# Substitutions in a minibinder against a GntR-family regulator

The target was a GntR-family transcriptional regulator from Propionibacteriales, possibly just one domain of the protein. The site was a mostly helical surface where small hydrophobic side chains lay among arginine, lysine and asparagine.

Target sequence: MPSAAREPGDGPDHAERPDGAPRRTAPQDASGRGGRPTGPLVHIDAASPTPVFEQIIEQLRRGAVQGSLPAGTRLPAVRALAGELGVAVNTVAKAYRQLEAEGTVVTGGRNGTTIAGLADAEPTRVAEAARTLIARARDAGLSRDQALGLVARLW

Starting minibinder, 91 residues: SSEEILAKGGASFDQIMYLAARDAMIAVGMDPNEDGILYDVWMLNKNGKDKELEKLLIKKYGKEMAKKYHKAINKKMDEYMKIAEEAAARQ

A model of the two together, with the target as the first chain:
């Protein structure tokens, strides 16, 4: 690996974790029924065998794909979300890093982390290939979730 | 220094994680230049391979050093994300 990947680094030790993981209730879409955020974007299930950072990734990816987090939506800063969820900063940072690497979010200095739009996440060629994939999946009778599952398996 | 680099702004998550891994190793007495360990640890962390990372560190340095490193990397990530986010806000 070239030196660019090896250069700079950093990180902290332990997350301060305020208690308060919201065990309550589901369903709390009650606040708007649209599930819209003035509260946490992510619900951590501490009983799940799925690692916390993966729970973060899956929920944000699903929101972006399904449209509940439209392109351009600002996500909290890493440290802010870590505080809201009561998890280590490193856990949220690697989740955001993976979402950036897959094109789900964009980071850009002043704007913080936002849900990617097509112009943010592409070159034009990738967007055109995705539209072709979608059209062919629809012609074959695949649901959105089936098509996404196929891409994930082939990745 | 890492702080100076990060305060300039524009650091990617990969760069922040690399600096944190290197400086956490130094803080606990590991040599980040030994046997490619920094690259291996950085790659496993950024790809979410936490169990594999723990096993690597336990095998090479023992359980107590693996615990010290875990604390140190979390501390460095908290510090360096603060600097990076403050730098981004100044832009």
């Amino acid at each position: 690996m070239p030196s660019a990947a090896r250069e700079p680094g950093d990180g902290p030790d332990h997350a301060e974790r305020p208690d308060g993981a919201p065990r309550r209730t589901a369903p709390q879409d009650a606040s708007g029924r649209g599930g819209r955020p003035t509260g946490p974007l992510v619900h951590i299930d501490a009983a799940s065998p799925t690692p916390v950072f993966e729970q973060i990734i899956e929920q944000l990816r699903r929101g972006a794909v399904q449209g509940s987090l439209p392109a351009g939506t600002r996500l909290p800063a890493v440290r802010a979300l870590a505080g809201e969820l009561g998890v280590a900063v490193n856990t949220v940072a690697k989740a955001y890093r993976q979402l950036e690497a897959e094109g789900t979010v964009v980071t850009g200095g002043r704007n913080g982390t936002t849900i990617a739009g097509l112009a943010d996440a592409e070159p034009t060629r990738v967007a055109e290939a995705a539209r072709t994939l979608i059209a062919r999946a629809r012609d074959a009778g695949l649901s959105r979730d089936q098509a996404l599952g196929l891409v994930a398996r082939l990745w | 220094s890492s702080e100076e680099i990060l305060a300039k702004g524009g650091a990617s998550f990969d760069q922040i994680m690399y600096l944190a891994a290197r400086d956490a190793m130094i803080a606990v007495g590991m040599d980040p230049n030994e046997d490619g360990i920094l690259y291996d640890v950085w790659m496993l962390n950024k790809n979410g391979k936490d169990k594999e990372l723990e096993k690597l560190l336990i095998k090479k340095y023992g359980k107590e050093m693996a615990k010290k490193y875990h604390k140190a990397i979390n501390k460095k990530m908290d510090e360096y994300m603060k600097i990076a986010e403050e730098a981004a806000a100044r832009q």

All structures and binding changes described here were computed from predicted interfaces, and none was measured.

At the start, binder helix 2 lay against target Ala93, Lys94, Tyr96 and Arg97, while helix 5 ran past target Val78, Arg79, Val89 and Asn90. Helices 3 and 4 added polar contacts. Each design was made from the best one so far, called the reference, and compared with it.

## 1. p.Tyr18Val, p.Asp78Trp and p.Tyr80Arg

Binder Asp78, on helix 5, formed a salt bridge with target Arg79 and rested against Val89. Binder Tyr18 (helix 2) and Tyr80 (helix 5) had no consistent contact with the target. Together, the substitutions seemed to diminish predicted affinity sharply, and they were dropped.

The variant could not be placed reliably on the target. Losing the salt bridge was a plausible cause, but removing the tyrosines could also have disturbed the binder's own packing.

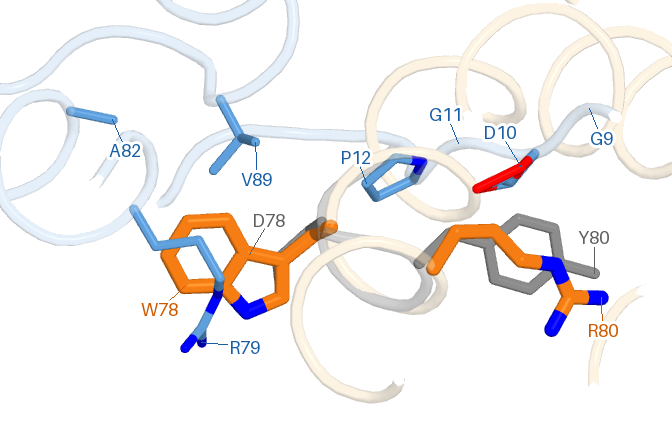
Binder p.Asp78Trp and p.Tyr80Arg are overlaid on the reference complex near target Arg79, Ala82 and Val89, with old side chains gray, new ones orange and target residues blue. Dashes in these pictures mark polar contacts in a single prediction; the discussion ignores those that don't recur across predictions.

## 2. p.Asn45Asp, p.Lys46Pro and p.Lys60Asn

On binder helix 3, Asn45 hydrogen-bonded to target Asn90, and Lys46 lay against target Arg97 despite their like charges. Binder Lys60, on helix 4, was outside the interface. For this variant, predicted binding deteriorated greatly, so the reference stood.

No dependable complex emerged. Proline lacks the backbone NH that a helix uses for hydrogen bonding, which made it a natural suspect, although its effect was not isolated.

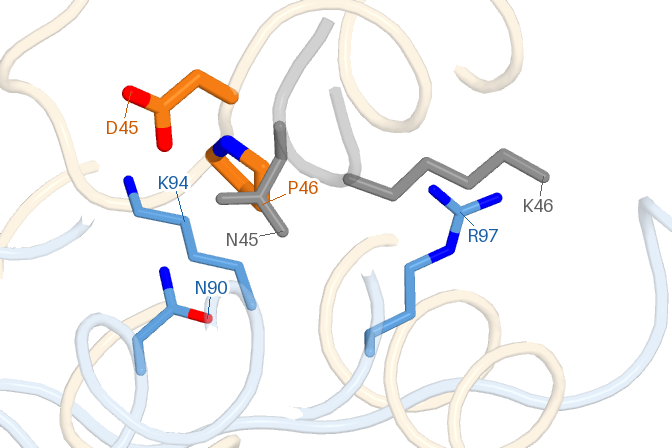
Binder p.Asn45Asp and p.Lys46Pro are overlaid on the reference complex beside target Asn90, Lys94 and Arg97.

## 3. p.Asn74Ile

Binder Asn74, on helix 5, touched target His14. Once the binder acquired isoleucine here, the complex was predicted to be far less stable, and the substitution was discarded.

The binder no longer had a well-defined placement. A branched, nonpolar side chain may have suited this spot poorly, but the His14 contact alone hardly explained so large a loss.

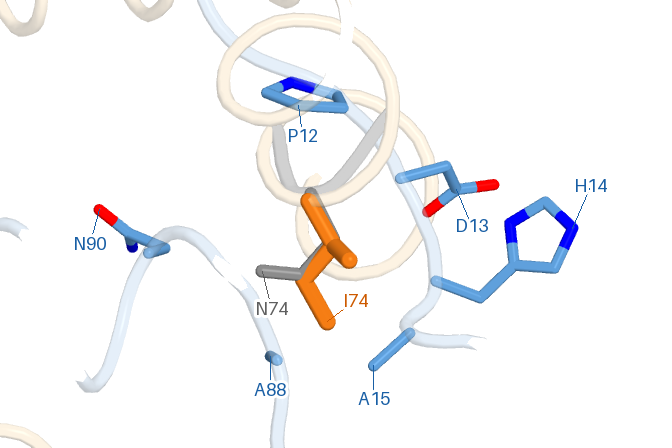
Binder p.Asn74Ile is superimposed on the reference complex near target His14, Ala88 and Asn90.

## 4. p.Ala72Arg, p.Ile73Val and p.Gln91His

On binder helix 5, Ala72 had no regular target partner and Ile73 grazed target Asn90. The binder's terminal Gln91 made a backbone hydrogen bond with target Arg110. The computed call was essentially unchanged binding, and the reference was retained.

The binder shifted, with Arg72 and Val73 making no lasting contact and His91 only brushing target Arg110. The terminal hydrogen bond therefore looked dispensable, unless the other changes had compensated for it.

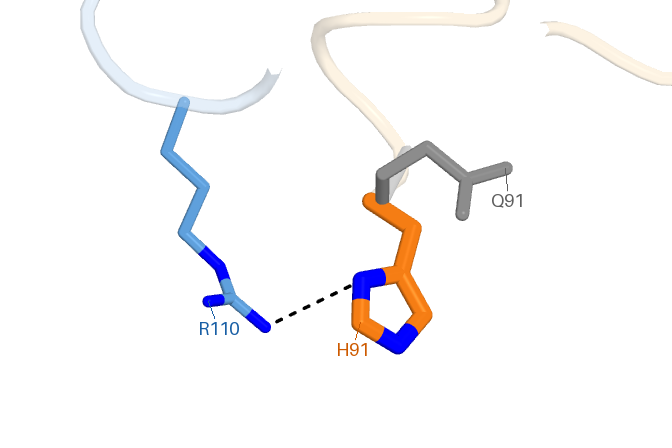
Binder p.Gln91His is shown beside target Arg110, with the reference binder superimposed on the variant complex.

## 5. p.Met81His

Binder Met81, on helix 5, nestled among target Val78, Arg79 and Val89. The verdict on histidine was greatly reduced predicted binding, so methionine stayed.

No convincing arrangement of the two chains was found. Flexible, nonpolar methionine can mould itself to valines and the aliphatic stem of an arginine, and a rigid, polar imidazole probably could not do the same.

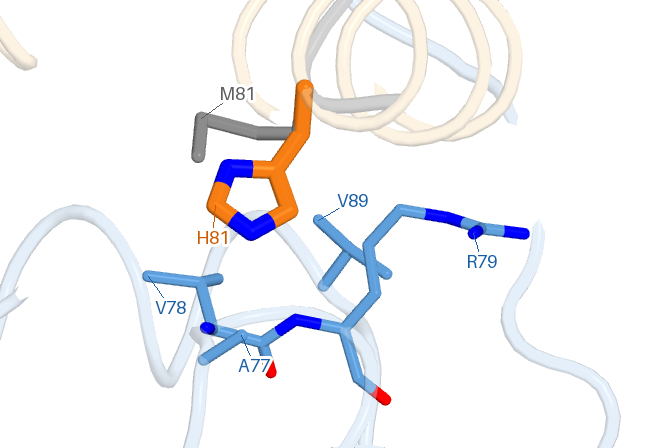
Binder p.Met81His is overlaid on the reference complex among target Ala77, Val78, Arg79 and Val89.

## 6. p.Phe13Tyr

Binder Phe13, on helix 2, sat against target Val78, Tyr96, Arg97 and Thr107. Set against the reference, the variant was about equal in predicted binding, and it was not adopted.

The binding mode, however, was different. Binder Tyr13 made a backbone-to-backbone hydrogen bond with target Ala116 and lay against Ala121 and Thr124. The similar outcome thus gave no assurance that the original patch could accept a hydroxyl group.

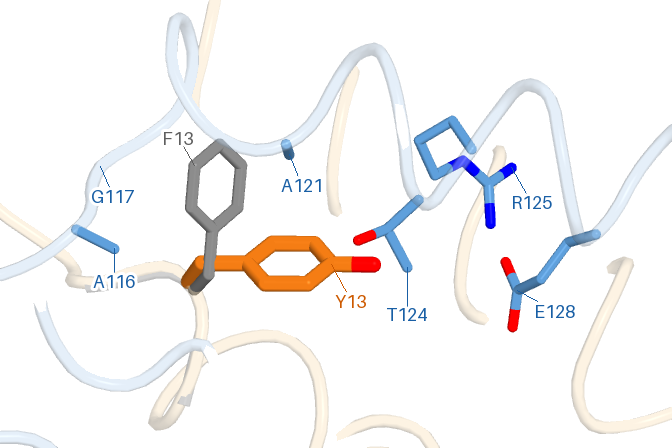
Binder p.Phe13Tyr is shown near target Ala116, Ala121 and Thr124, with the reference binder superimposed on the variant complex.

## 7. p.Leu19Arg

Binder Leu19, on helix 2, made no persistent contact with the target. Arginine seemed to diminish predicted affinity and was not kept.

The binder docked differently, with Arg19 also outside the interface. Contacts did not explain the loss, though replacing a hydrophobic side chain with a charged one might have unsettled the helical bundle.

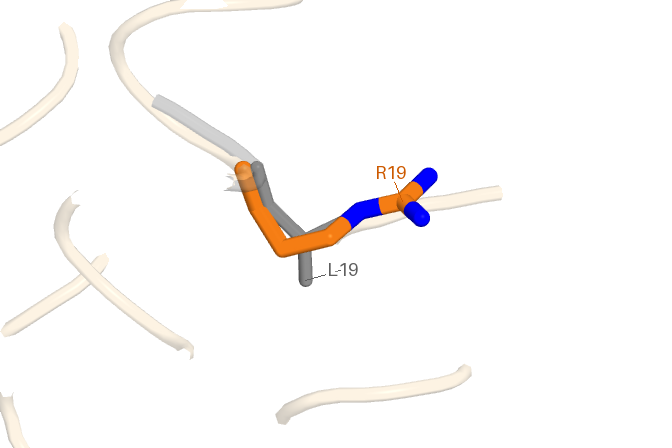
Binder p.Leu19Arg is shown in the variant complex, with no target residue near enough to draw.

## 8. p.Asn47Val, p.Lys76Met and p.Glu85Leu

Binder Glu85, on helix 5, touched target Ala77 and Val78 and hydrogen-bonded to the backbone of Val78 and Arg79. Binder Asn47 (helix 3) skimmed target Arg97, while binder Lys76 (helix 5) had no stable target partner. For this variant, modelled binding deteriorated severely, and the reference stood.

In a different binding mode, binder Leu85 just reached target Leu118, and neither Val47 nor Met76 engaged the target. A leucine side chain cannot accept hydrogen bonds, which offered a likely explanation, although the other substitutions may have contributed.

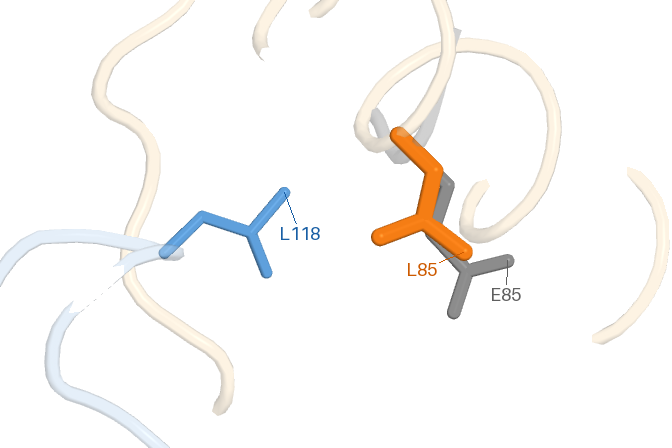
Binder p.Glu85Leu is shown near target Leu118, with the reference binder superimposed on the variant complex.

## 9. p.Met43Gln

Binder Met43, on helix 3, had no sustained contact with the target. With glutamine in its place, the complex was expected to be more stable, and this design became the reference.

Gln43 did not engage the target either, but the binder shifted. Any benefit was presumably indirect, perhaps through the way helix 3 sat within the bundle.

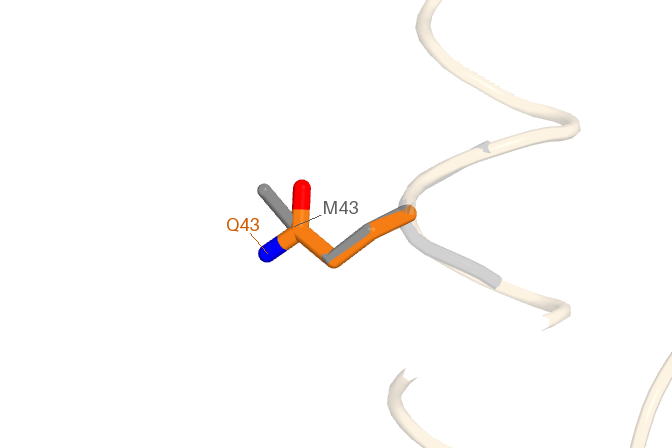
Binder p.Met43Gln is shown in the variant complex, with no target residue close enough to include.

## 10. p.Ile58Tyr, p.Lys67Arg and p.Asp78Leu

In the new reference, binder Asp78 held target Arg79 through a salt bridge and a backbone hydrogen bond, and still touched Val89. Binder Ile58 (helix 4) and Lys67 (helix 5) lay outside the interface. The prediction was for much weaker binding, and none of the substitutions was carried forward.

The binder's position became uncertain. As in design 1, a large loss accompanied removal of the carboxylate facing target Arg79. That suggested the charge pair mattered, but neither design changed it alone.

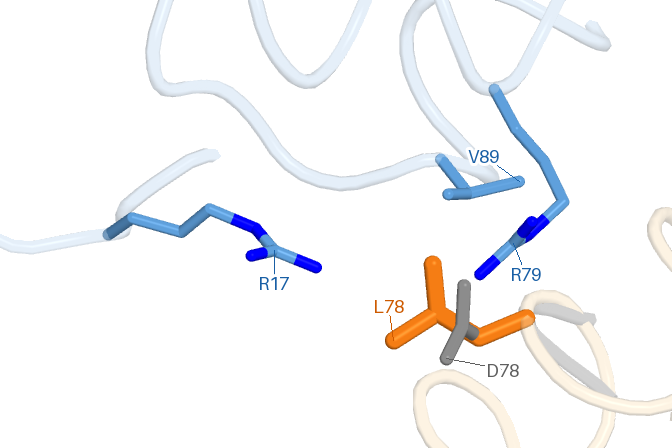
Binder p.Asp78Leu is overlaid on the reference complex near target Arg17, Arg79 and Val89.

## 11. p.Asp50Trp

Binder Asp50, on helix 4, formed a salt bridge with target Lys94. The verdict on tryptophan was a large reduction in computed binding, so aspartate was retained.

No trustworthy complex was obtained. The substitution both removed the lysine's charge partner and introduced a bulky ring, and either could have been responsible.

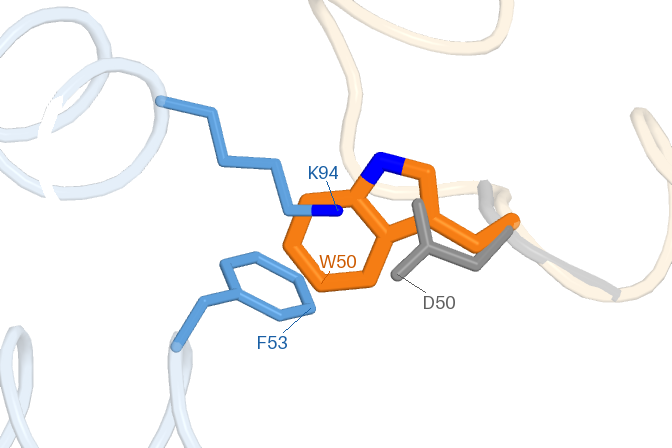
Binder p.Asp50Trp is superimposed on the reference complex beside target Phe53 and Lys94.

## 12. p.Ile58His, p.Lys63Asn and p.Asn74Ser

Binder Asn74 now made only glancing contact with target Ala88 and Asn90. Binder Ile58 (helix 4) and Lys63 (helix 5) had no regular target partners. Compared with the reference, the variant was far inferior in predicted binding and was set aside.

It found no clear placement, which such light contacts did little to explain. Binder positions 58 and 74 had both featured in earlier large losses and might have supported the fold, but only position 74 had been changed on its own.

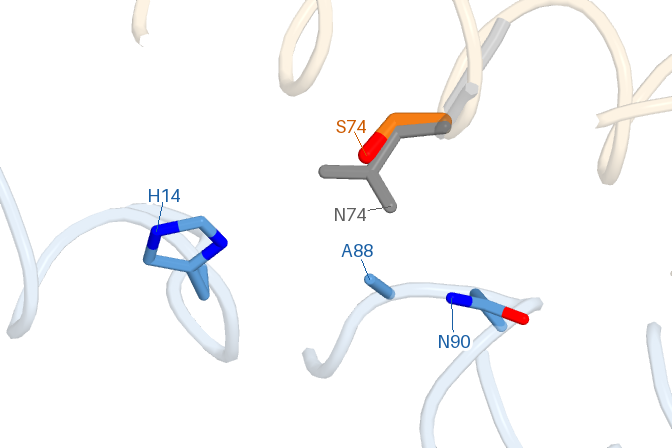
Binder p.Asn74Ser is overlaid on the reference complex near target His14, Ala88 and Asn90.

## 13. p.Ala27Glu

Binder Ala27, on helix 2, did not consistently touch the target. Glutamate seemed to enhance predicted affinity, and it joined Gln43 in a new reference.

The binder shifted again, without Glu27 gaining a target partner. Extra negative charge may have suited this basic site at long range, but no direct contact accounted for the gain.

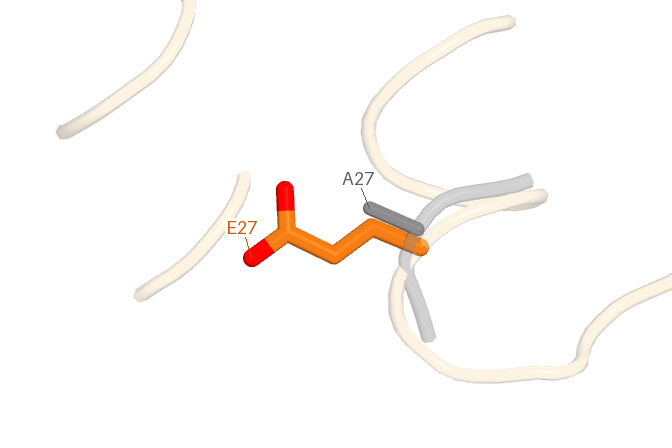
Binder p.Ala27Glu is shown with no target residue within drawing distance.

## 14. p.Met17Phe, p.Glu34Lys and p.Ile73Tyr

Binder Met17, on helix 2, lay across target Ala93, Lys94 and Arg97. Binder Glu34, in a loop, and Ile73, on helix 5, had no lasting target contact in this reference. For this variant, predicted binding improved, and all three substitutions were carried forward.

Binder Phe17 kept the methionine's partners, while Tyr73 rested against target Asn90 and hydrogen-bonded to it. Binder Phe13 gained contact with target Ala93, and binder Lys34 stayed outside the interface. The phenyl ring may have covered the alanine and the neighbouring aliphatic stems more fully, and tyrosine offered reach and a polar tip that isoleucine lacked. The credit could not be assigned to any one substitution.

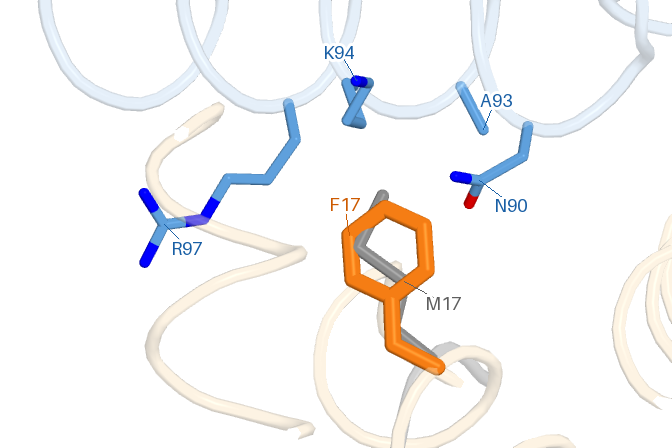
Binder p.Met17Phe is shown with target Asn90, Ala93, Lys94 and Arg97.

## 15. p.Phe17Tyr

The newly introduced binder Phe17 covered target Ala93, Lys94 and Arg97. With tyrosine there, the complex was predicted to be much less stable, so phenylalanine remained.

The chains could not be docked with any certainty. Both methionine and phenylalanine had been accommodated here, so the added hydroxyl probably either clashed or became buried without a hydrogen-bonding partner.

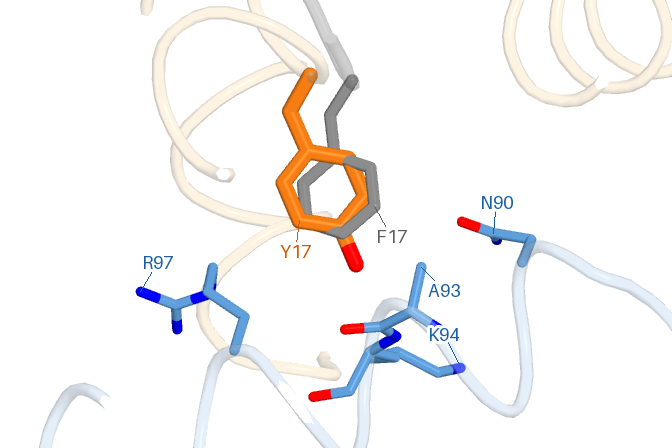
Binder p.Phe17Tyr is shown with target Asn90, Ala93, Lys94 and Arg97.

## 16. p.Glu85Lys

Binder Glu85 lay against target Ala77, Val78 and Arg79, still hydrogen-bonded to the backbone of the latter two. The computed call on lysine was greatly weakened binding, and the reference was kept.

No reliable binding mode remained. The carboxylate had probably been accepting hydrogen bonds from backbone NH groups at the start of a target helix. Neither lysine nor the leucine of design 8 could do that, and lysine would also have brought positive charge close to target Arg79.

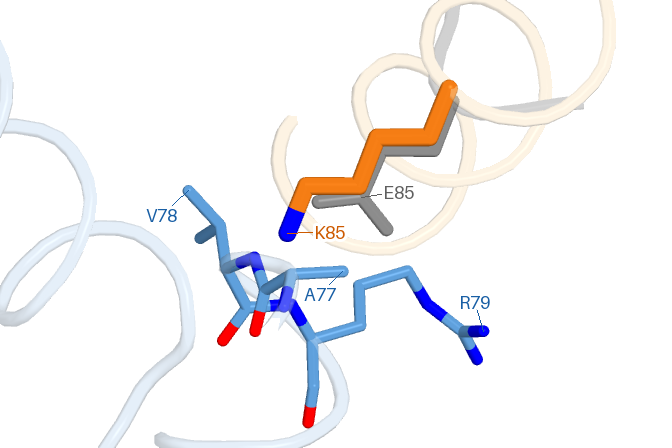
Binder p.Glu85Lys is overlaid on the reference complex beside target Ala77, Val78 and Arg79.

## The final design

Design 14 was the best overall, carrying p.Met17Phe, p.Ala27Glu, p.Glu34Lys, p.Met43Gln and p.Ile73Tyr. Its predicted binding was far better than that of the starting design, and its interface was modelled with confidence.

Final sequence: SSEEILAKGGASFDQIFYLAARDAMIEVGMDPNKDGILYDVWQLNKNGKDKELEKLLIKKYGKEMAKKYHKAYNKKMDEYMKIAEEAAARQ

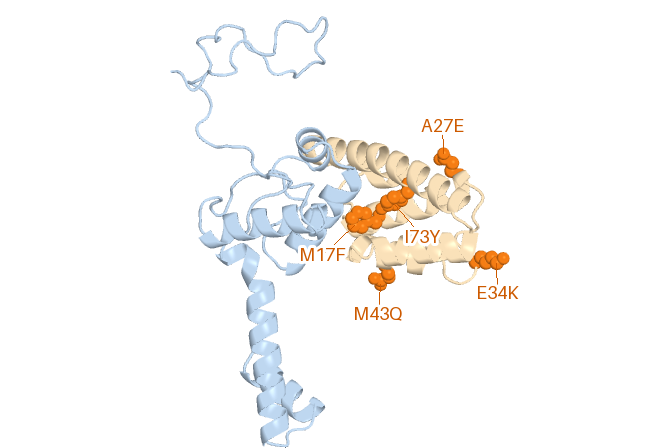
The whole final complex is shown with the target pale blue, the binder pale orange and the side chains that differ from the start as orange spheres.

## What this target wants from a binder

The predictions favored nonpolar side chains surrounded by well-matched polar ones. Binder Phe13 and Phe17 covered the surface around target Ala93 and Arg97, while binder Met81 fitted against target Val78, Arg79 and Val89. Target Asn90 was met by hydrogen bonds from binder Asn45 and Tyr73 and by the nonpolar side chain of Met77.

They also favored acidic residues opposite the target's basic ones, with binder Asp14, Asp50 and Asp78 paired to target Arg97, Lys94 and Arg79, respectively. Binder Glu85 engaged the target backbone at Val78 and Arg79. Among these acids, single substitutions gave the clearest support for Asp50 and Glu85. Outside the interface, binder Gln43 and Glu27 each improved predicted binding, for reasons the contacts did not reveal.

The predictions argued against tyrosine at binder position 17, arginine at 19, tryptophan at 50, isoleucine at 74, histidine at 81 and lysine at 85. Hydrophobic replacements for Asp78 or Glu85 and proline in helix 3 also looked unfavorable, though they were seen only alongside other substitutions.